The target is the Escherichia coli flagellar motor switch protein FliG C-terminal domain-containing protein.

Target sequence: MILDQMRERDEEVLGQIQDEMYDFFILSRQNEEVRRRLLDEVPMEDWAVALKGTEALLRRSIYAVMPKRQAQQLEAITARLGPVPVSRIEQIRREIMGIARELEEAGEIQLQLFAERTAE

Starting nanobody, numbered sequentially along the chain: ELQLVESGGGLVQAGGSLTVSCAASGRTRRIFYMAWSRQAPGKERELVAGITYRGNTDYADTVKGRFTISRDNAKNTLYLQMNSLKPEDTAMYYCAATRRLFPSGSGDLDYWGQGTQVTVSG

Modelled complex:
Amino acid sequence: MILDQMRERDEEVLGQIQDEMYDFFILSRQNEEVRRRLLDEVPMEDWAVALKGTEALLRRSIYAVMPKRQAQQLEAITARLGPVPVSRIEQIRREIMGIARELEEAGEIQLQLFAERTAE
Amino acid sequence: ELQLVESGGGLVQAGGSLTVSCAASGRTRRIFYMAWSRQAPGKERELVAGITYRGNTDYADTVKGRFTISRDNAKNTLYLQMNSLKPEDTAMYYCAATRRLFPSGSGDLDYWGQGTQVTVSG
């Protein structure tokens, strides 16, 4: 039925907008509590893949909330990580952001979706 | 302690269809990756299909186009829809899971069910 098709299209468009708002690199804008919580949810091996090819700002923001031993472990995992298909990296990033959205829905974290202007 | 229980196995004629399911209970944290593995008599266990928490799927070449893996995160239930079944699909089908988002192989799967038998005749 045409109405069912129109409803499906609207849901598809909403999904695309949500994927853009919950992009992986917004993690650099999140406070330490949110970043630590996400680090606790996902094994380090998967973080090593997710951080492949990221900008230094994002990578540093994730490392900044790690105990020294965990940061060293992540560096070791990253160093021995061979080439990974871009499609797999993107899949893992989407999975991590899916977890972040569920935590926010459950009231365990609050995500900052829009960039704040910084004053220095 | 996570427990996995399979059901839905049985006897089906070649060309037929069957859905097996797996109920997960007792977990205390998210189950990120779930999979179906199978073992035929005299053969090594093989991964058939896997699915991530967000629903991204992967399939063995031998079942692509015939099998569909899915999950219901609200019910913690995993499904495998098997179509166009062949005698070589006859096996014990096992549900498996891990906390890894994408395990590198069956060795990364921490939890296993007892299995459900699928027998394809003809």

Every structure and outcome here is a computational prediction, and none is measured in an experiment.

## Variant 1: F32L

F32L, in CDR1, performs about as well as the starting design in silico. The binder's Phe32 rests against target Glu41 and Ile99, while leucine keeps the Ile99 contact and trades Glu41 for Val42. An aromatic ring appears unnecessary here, but the swap brings no advantage, so the starting design remains the incumbent.

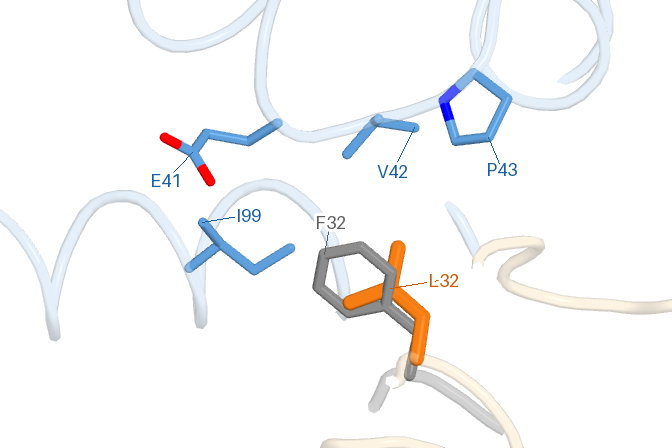
F32L beside target Glu41, Val42, Pro43 and Ile99, with the old side chain in gray, the new one in orange and target residues in blue. The close-ups each come from a single predicted structure, whose polar contacts are dashed; a bond that most other predictions lack is treated as absent in the text.

## Variant 2: Y53Q

The CDR2 swap Y53Q is expected to give a weaker binder than the incumbent and is dropped. Tyr53 both lies against target Glu102 and hydrogen-bonds to it. Glutamine can also form hydrogen bonds but may lack the ring's reach and packing surface. The variant cannot be placed reliably on the target, so this inference rests on the old contacts alone.

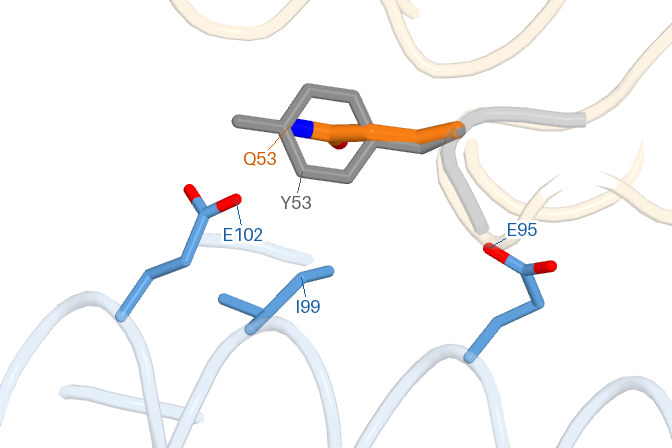
Y53Q laid onto the earlier design's pose, with target Glu95, Ile99 and Glu102.

## Variant 3: G55E

With G55E in CDR2, predicted binding is essentially unchanged. Neither glycine nor glutamate makes a persistent contact with the target, which probably explains why an added negative charge is tolerated despite the acidic binding site. The incumbent keeps Gly55.

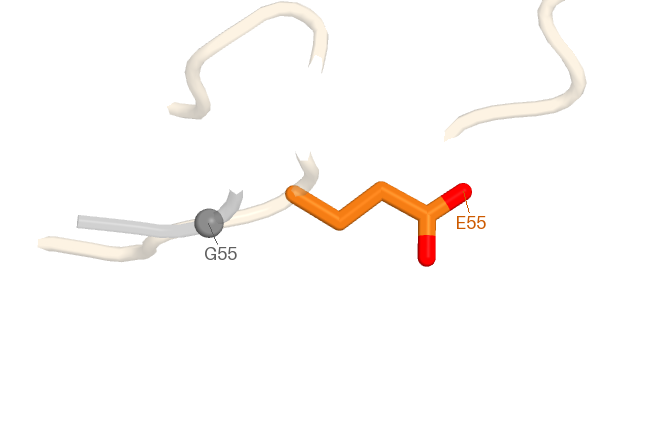
G55E, with no target residue close enough to be drawn.

## Variant 4: R100G

R100G, in CDR3, underperforms the incumbent in silico. Arg100 lies along target Pro43, Glu45 and Asp46 and forms a salt bridge with Asp46. Glycine offers neither the positive charge nor the long side chain that suit this acidic patch. That is the likely cost, although the variant has no dependable modelled pose to confirm it. Arg100 stays.

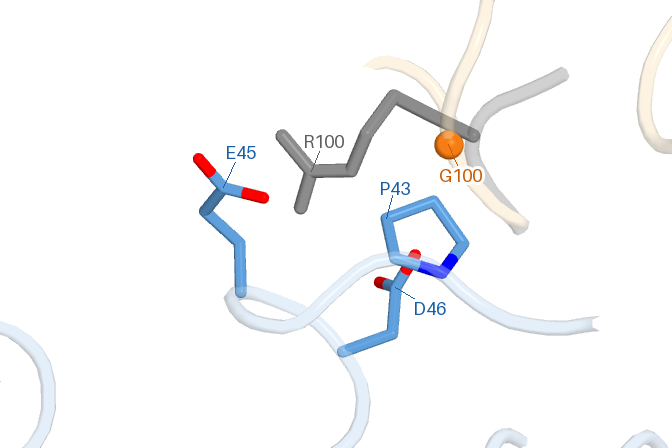
R100G with target Pro43, Glu45 and Asp46.

## Variant 5: F102L

F102L, also in CDR3, outperforms the incumbent by a wide margin in silico and takes its place. Like phenylalanine, leucine nestles against target Arg88, Gln91 and Ile92, but its backbone now also hydrogen-bonds to Arg88. Next door, the binder's Leu101 gains contact with target Ile96.

The smaller, branched side chain may let the loop settle more closely against this helix. The improvement comes even though the binder's Arg30 now sits near the like charge of target Arg37.

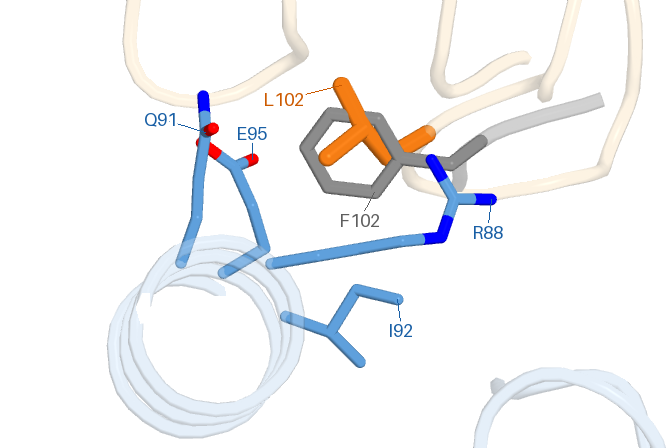
F102L with target Arg88, Gln91, Ile92 and Glu95.

## Variant 6: R54F

R54F, in CDR2, comes out about level with the new incumbent in silico and is not kept. Arg54 has mixed surroundings: it forms a salt bridge with target Asp19 but lies near the positive charges of target Arg94 and Arg101. It also touches target Arg94, Glu95 and Gly98, and its backbone hydrogen-bonds to Glu95.

Phenylalanine loses the polar interactions, good and bad, and rests on target Glu95, Gly98 and Ile99. The gains and losses plausibly cancel.

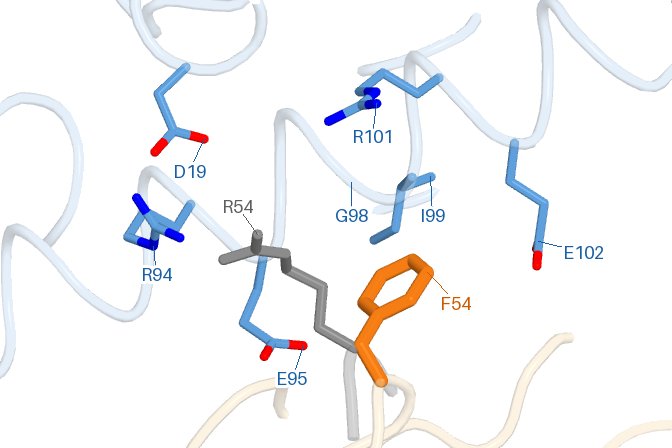
R54F with target Asp19, Arg94, Glu95, Gly98, Ile99, Arg101 and Glu102.

## Variant 7: R54G

At the same position, R54G is expected to make a stronger binder, and it joins F102L in the incumbent. Glycine gives up the packing and the salt bridge with target Asp19, but keeps the backbone hydrogen bond to target Glu95 and puts no charge near the target's arginines.

Phenylalanine also removes the charge, without benefit, so relief from repulsion is unlikely to be the whole explanation. Glycine may succeed because it sheds the charge while preserving the backbone bond.

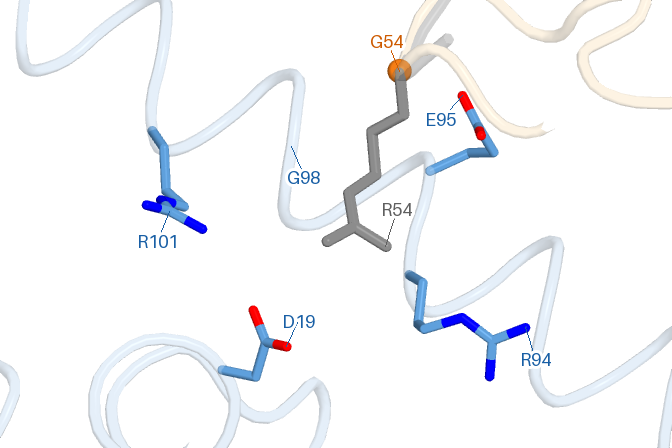
R54G with target Asp19, Arg94, Glu95, Gly98 and Arg101.

## Variant 8: P103L

The CDR3 swap P103L underperforms badly in silico and is set aside. Pro103 hydrogen-bonds through its backbone to target Arg88, whereas leucine holds no lasting contact. Elsewhere, the binder's Thr52 loses its packing against target Glu95, while its Arg30 gains contact with target Ile99. Proline's ring restricts the backbone and may hold the loop in the shape that presents a carbonyl to Arg88.

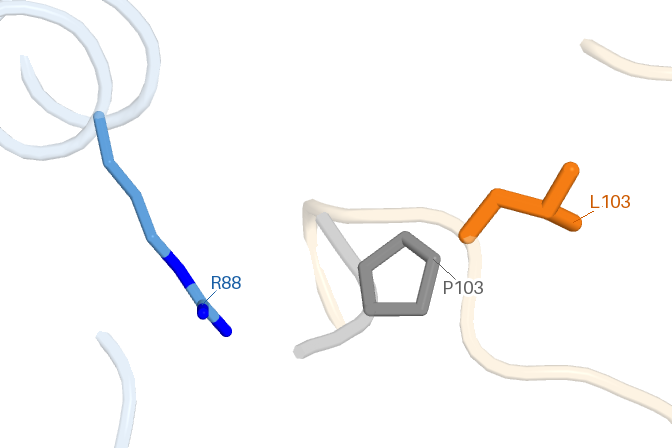
P103L with target Arg88.

## Variant 9: Y53R

Y53R, in CDR2, yields a weaker predicted binder, so Tyr53 stays. In place of tyrosine's contacts with target Glu102, arginine forms salt bridges with target Glu95 and Glu102, hydrogen-bonds to the Glu95 backbone and touches Ile99.

CDR1 changes too. The binder's Arg30 loses its salt bridge with Glu102 and gains a hydrogen bond to the backbone of target Asp40, while its Arg29 pairs with target Glu41 but approaches target Arg37. The new arginine may be competing with Arg30 for Glu102. Together with Y53Q, this suggests that tyrosine's ring and hydroxyl fit here better than a flexible polar side chain.

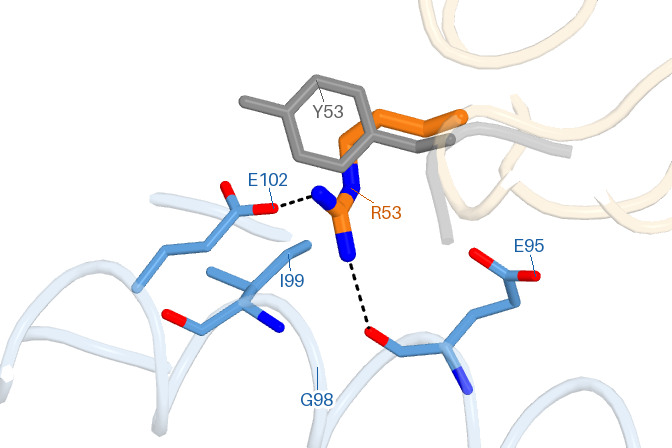
Y53R with target Glu95, Gly98, Ile99 and Glu102.

## Variant 10: R30Y

R30Y, in CDR1, is expected to be a far weaker binder than the incumbent. Arg30 forms salt bridges with target Glu41 and Glu102, linking two helical stretches, and neutral tyrosine cannot replace those charge pairs. No trustworthy pose emerges for the variant, but the result suggests that the bridges outweigh any repulsion from nearby target Arg37. Arg30 is retained.

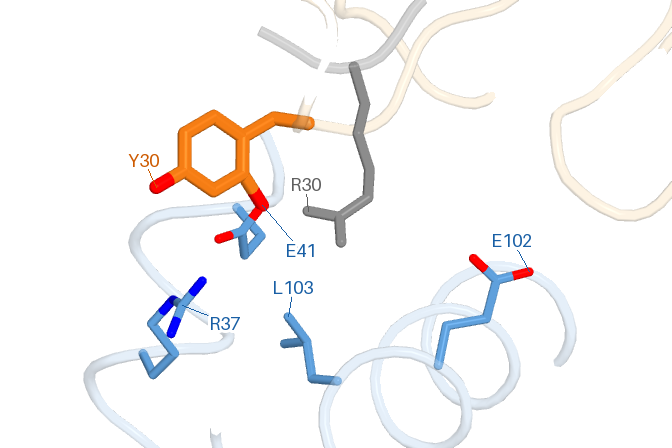
R30Y with target Arg37, Glu41, Glu102 and Leu103.

## Variant 11: P103V

In silico, the CDR3 swap P103V underperforms the incumbent, though less severely than P103L. Valine only grazes target Arg88, and proline's backbone hydrogen bond is gone. A contact gained between the binder's Phe32 and target Glu41 does not make up the difference. Valine is close to proline in size, which again points to backbone geometry as the important feature. Pro103 stays.

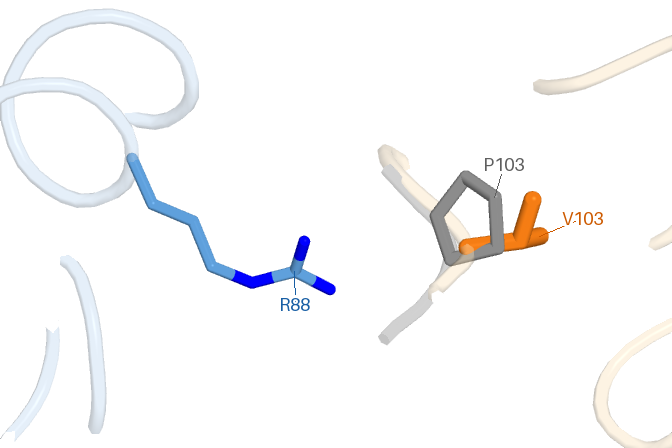
P103V with target Arg88.

## Variant 12: T52G

T52G, in CDR2, underperforms by a large margin in silico and is discarded. Thr52 hydrogen-bonds to target Glu95 and sits snugly against it, while glycine scarcely reaches that residue. The binder's Phe32 again picks up target Glu41. Losing a hydroxyl well placed for a carboxylate probably explains part of the drop, and a more flexible loop may add to it.

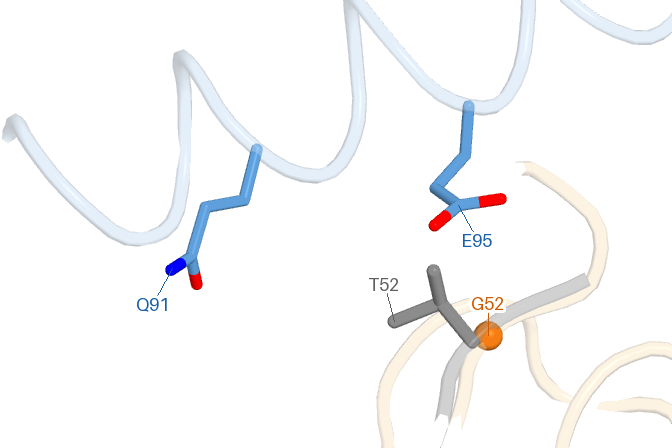
T52G with target Gln91 and Glu95.

## Variant 13: T52A

T52A is predicted to weaken binding, by less than T52G does. Alanine likewise makes only marginal contact with target Glu95 and cannot supply threonine's hydrogen bond. The similar contacts of alanine and glycine do not explain the gap between them, though alanine may keep the backbone better ordered. Both results favor Thr52, which remains.

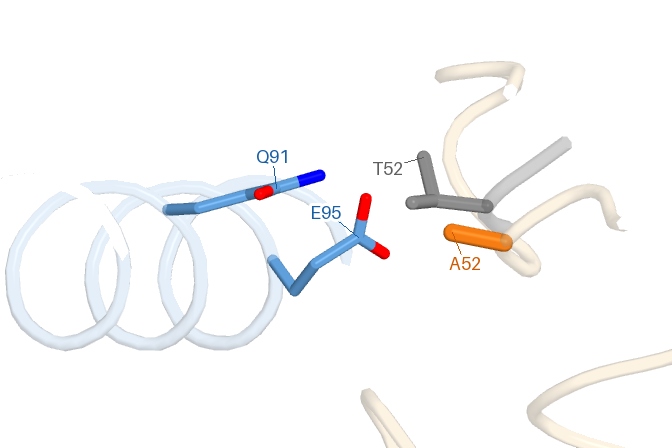
T52A with target Gln91 and Glu95.

## Variant 14: F32G

F32G, in CDR1, outperforms the incumbent in silico and is carried forward. In the design it replaces, Phe32 lies against target Pro43 and Ile99. Glycine has no stable contact of its own, but other binder residues take up that surface: Arg30 and Leu101 reach target Ile99, and Arg99 meets target Pro43.

Removing the side chain may give CDR1 and CDR3 room to close in. That would also fit the neutral result of F32L in the starting design, since leucine still occupies the space.

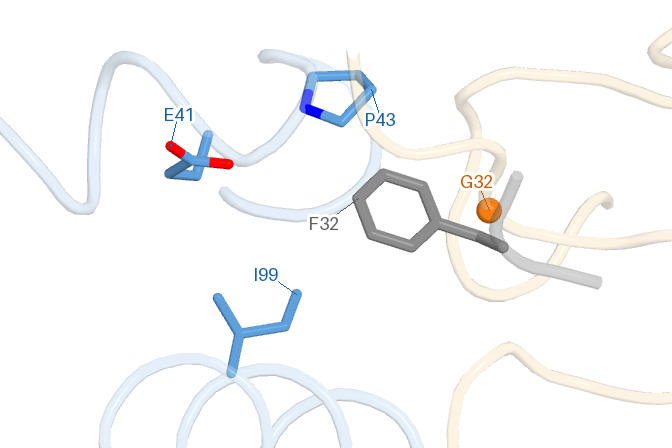
F32G with target Glu41, Pro43 and Ile99.

## Variant 15: P103E

P103E, in CDR3, is expected to give a much weaker binder and is not adopted. Glutamate might in principle pair with target Arg88, to which proline's backbone hydrogen-bonds, but the variant's placement is too uncertain to read contacts from. As with leucine and valine, loss of proline's constraint on the loop is a plausible cause.

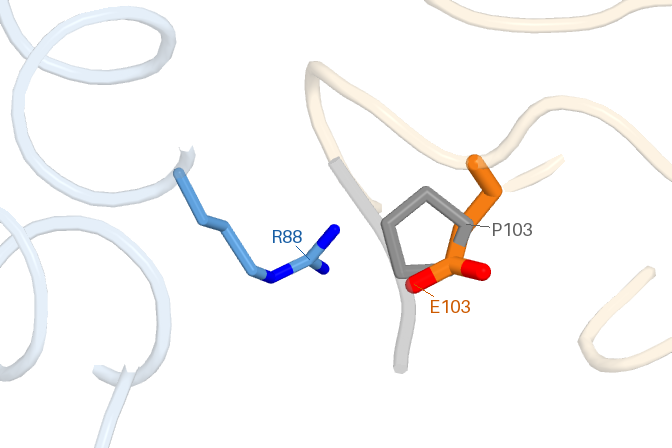
P103E with target Arg88.

## The final design

The best design combines F32G+R54G+F102L. It far outperforms the starting nanobody in silico, and its interface is predicted with confidence.

Final sequence: ELQLVESGGGLVQAGGSLTVSCAASGRTRRIGYMAWSRQAPGKERELVAGITYGGNTDYADTVKGRFTISRDNAKNTLYLQMNSLKPEDTAMYYCAATRRLLPSGSGDLDYWGQGTQVTVSG

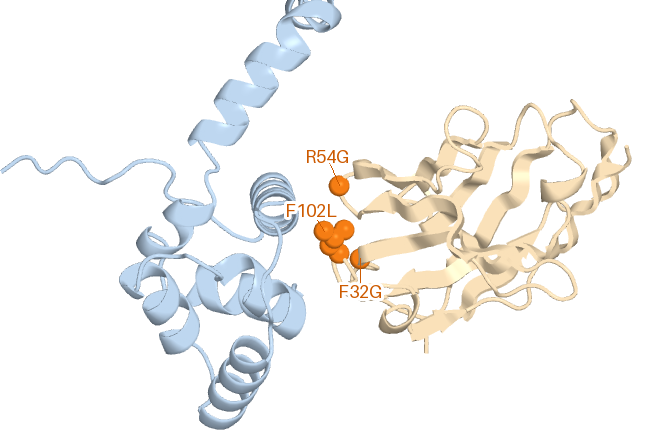
The final complex, with the target in pale blue, the binder in pale orange and the positions of F32G+R54G+F102L as orange spheres.

## What this target wants

The predictions favor positive charge placed precisely against the target's acidic helices. Binder Arg30 spans target Glu41 and Glu102, and binder Arg100 pairs with target Asp46. In CDR2 they favor hydroxyl side chains, with Thr52 bonding to target Glu95 and Tyr53 to target Glu102.

In CDR3, the preference is for leucine over phenylalanine at 102, against target Arg88, Gln91 and Ile92, followed by proline at 103, with both backbones bonding to Arg88. Binder Leu101 covers target Val42, Asp46, Glu95 and Ile99 and looks central, although no variant tests it. Also untested are the polar contacts from binder Arg29, Asn56 and Ser104 to target Asp40, Gln91 and Arg88, respectively.

Glycine is the best of the residues tried at binder positions 32 and 54, apparently leaving room for neighbors at the first and keeping a backbone bond without repulsion at the second. The predictions argue against trimming Thr52 or Arg100, and against replacing Arg30, Tyr53 or Pro103. They also caution against adding arginine simply because the surface is acidic, since a new salt bridge can come at the expense of an existing one.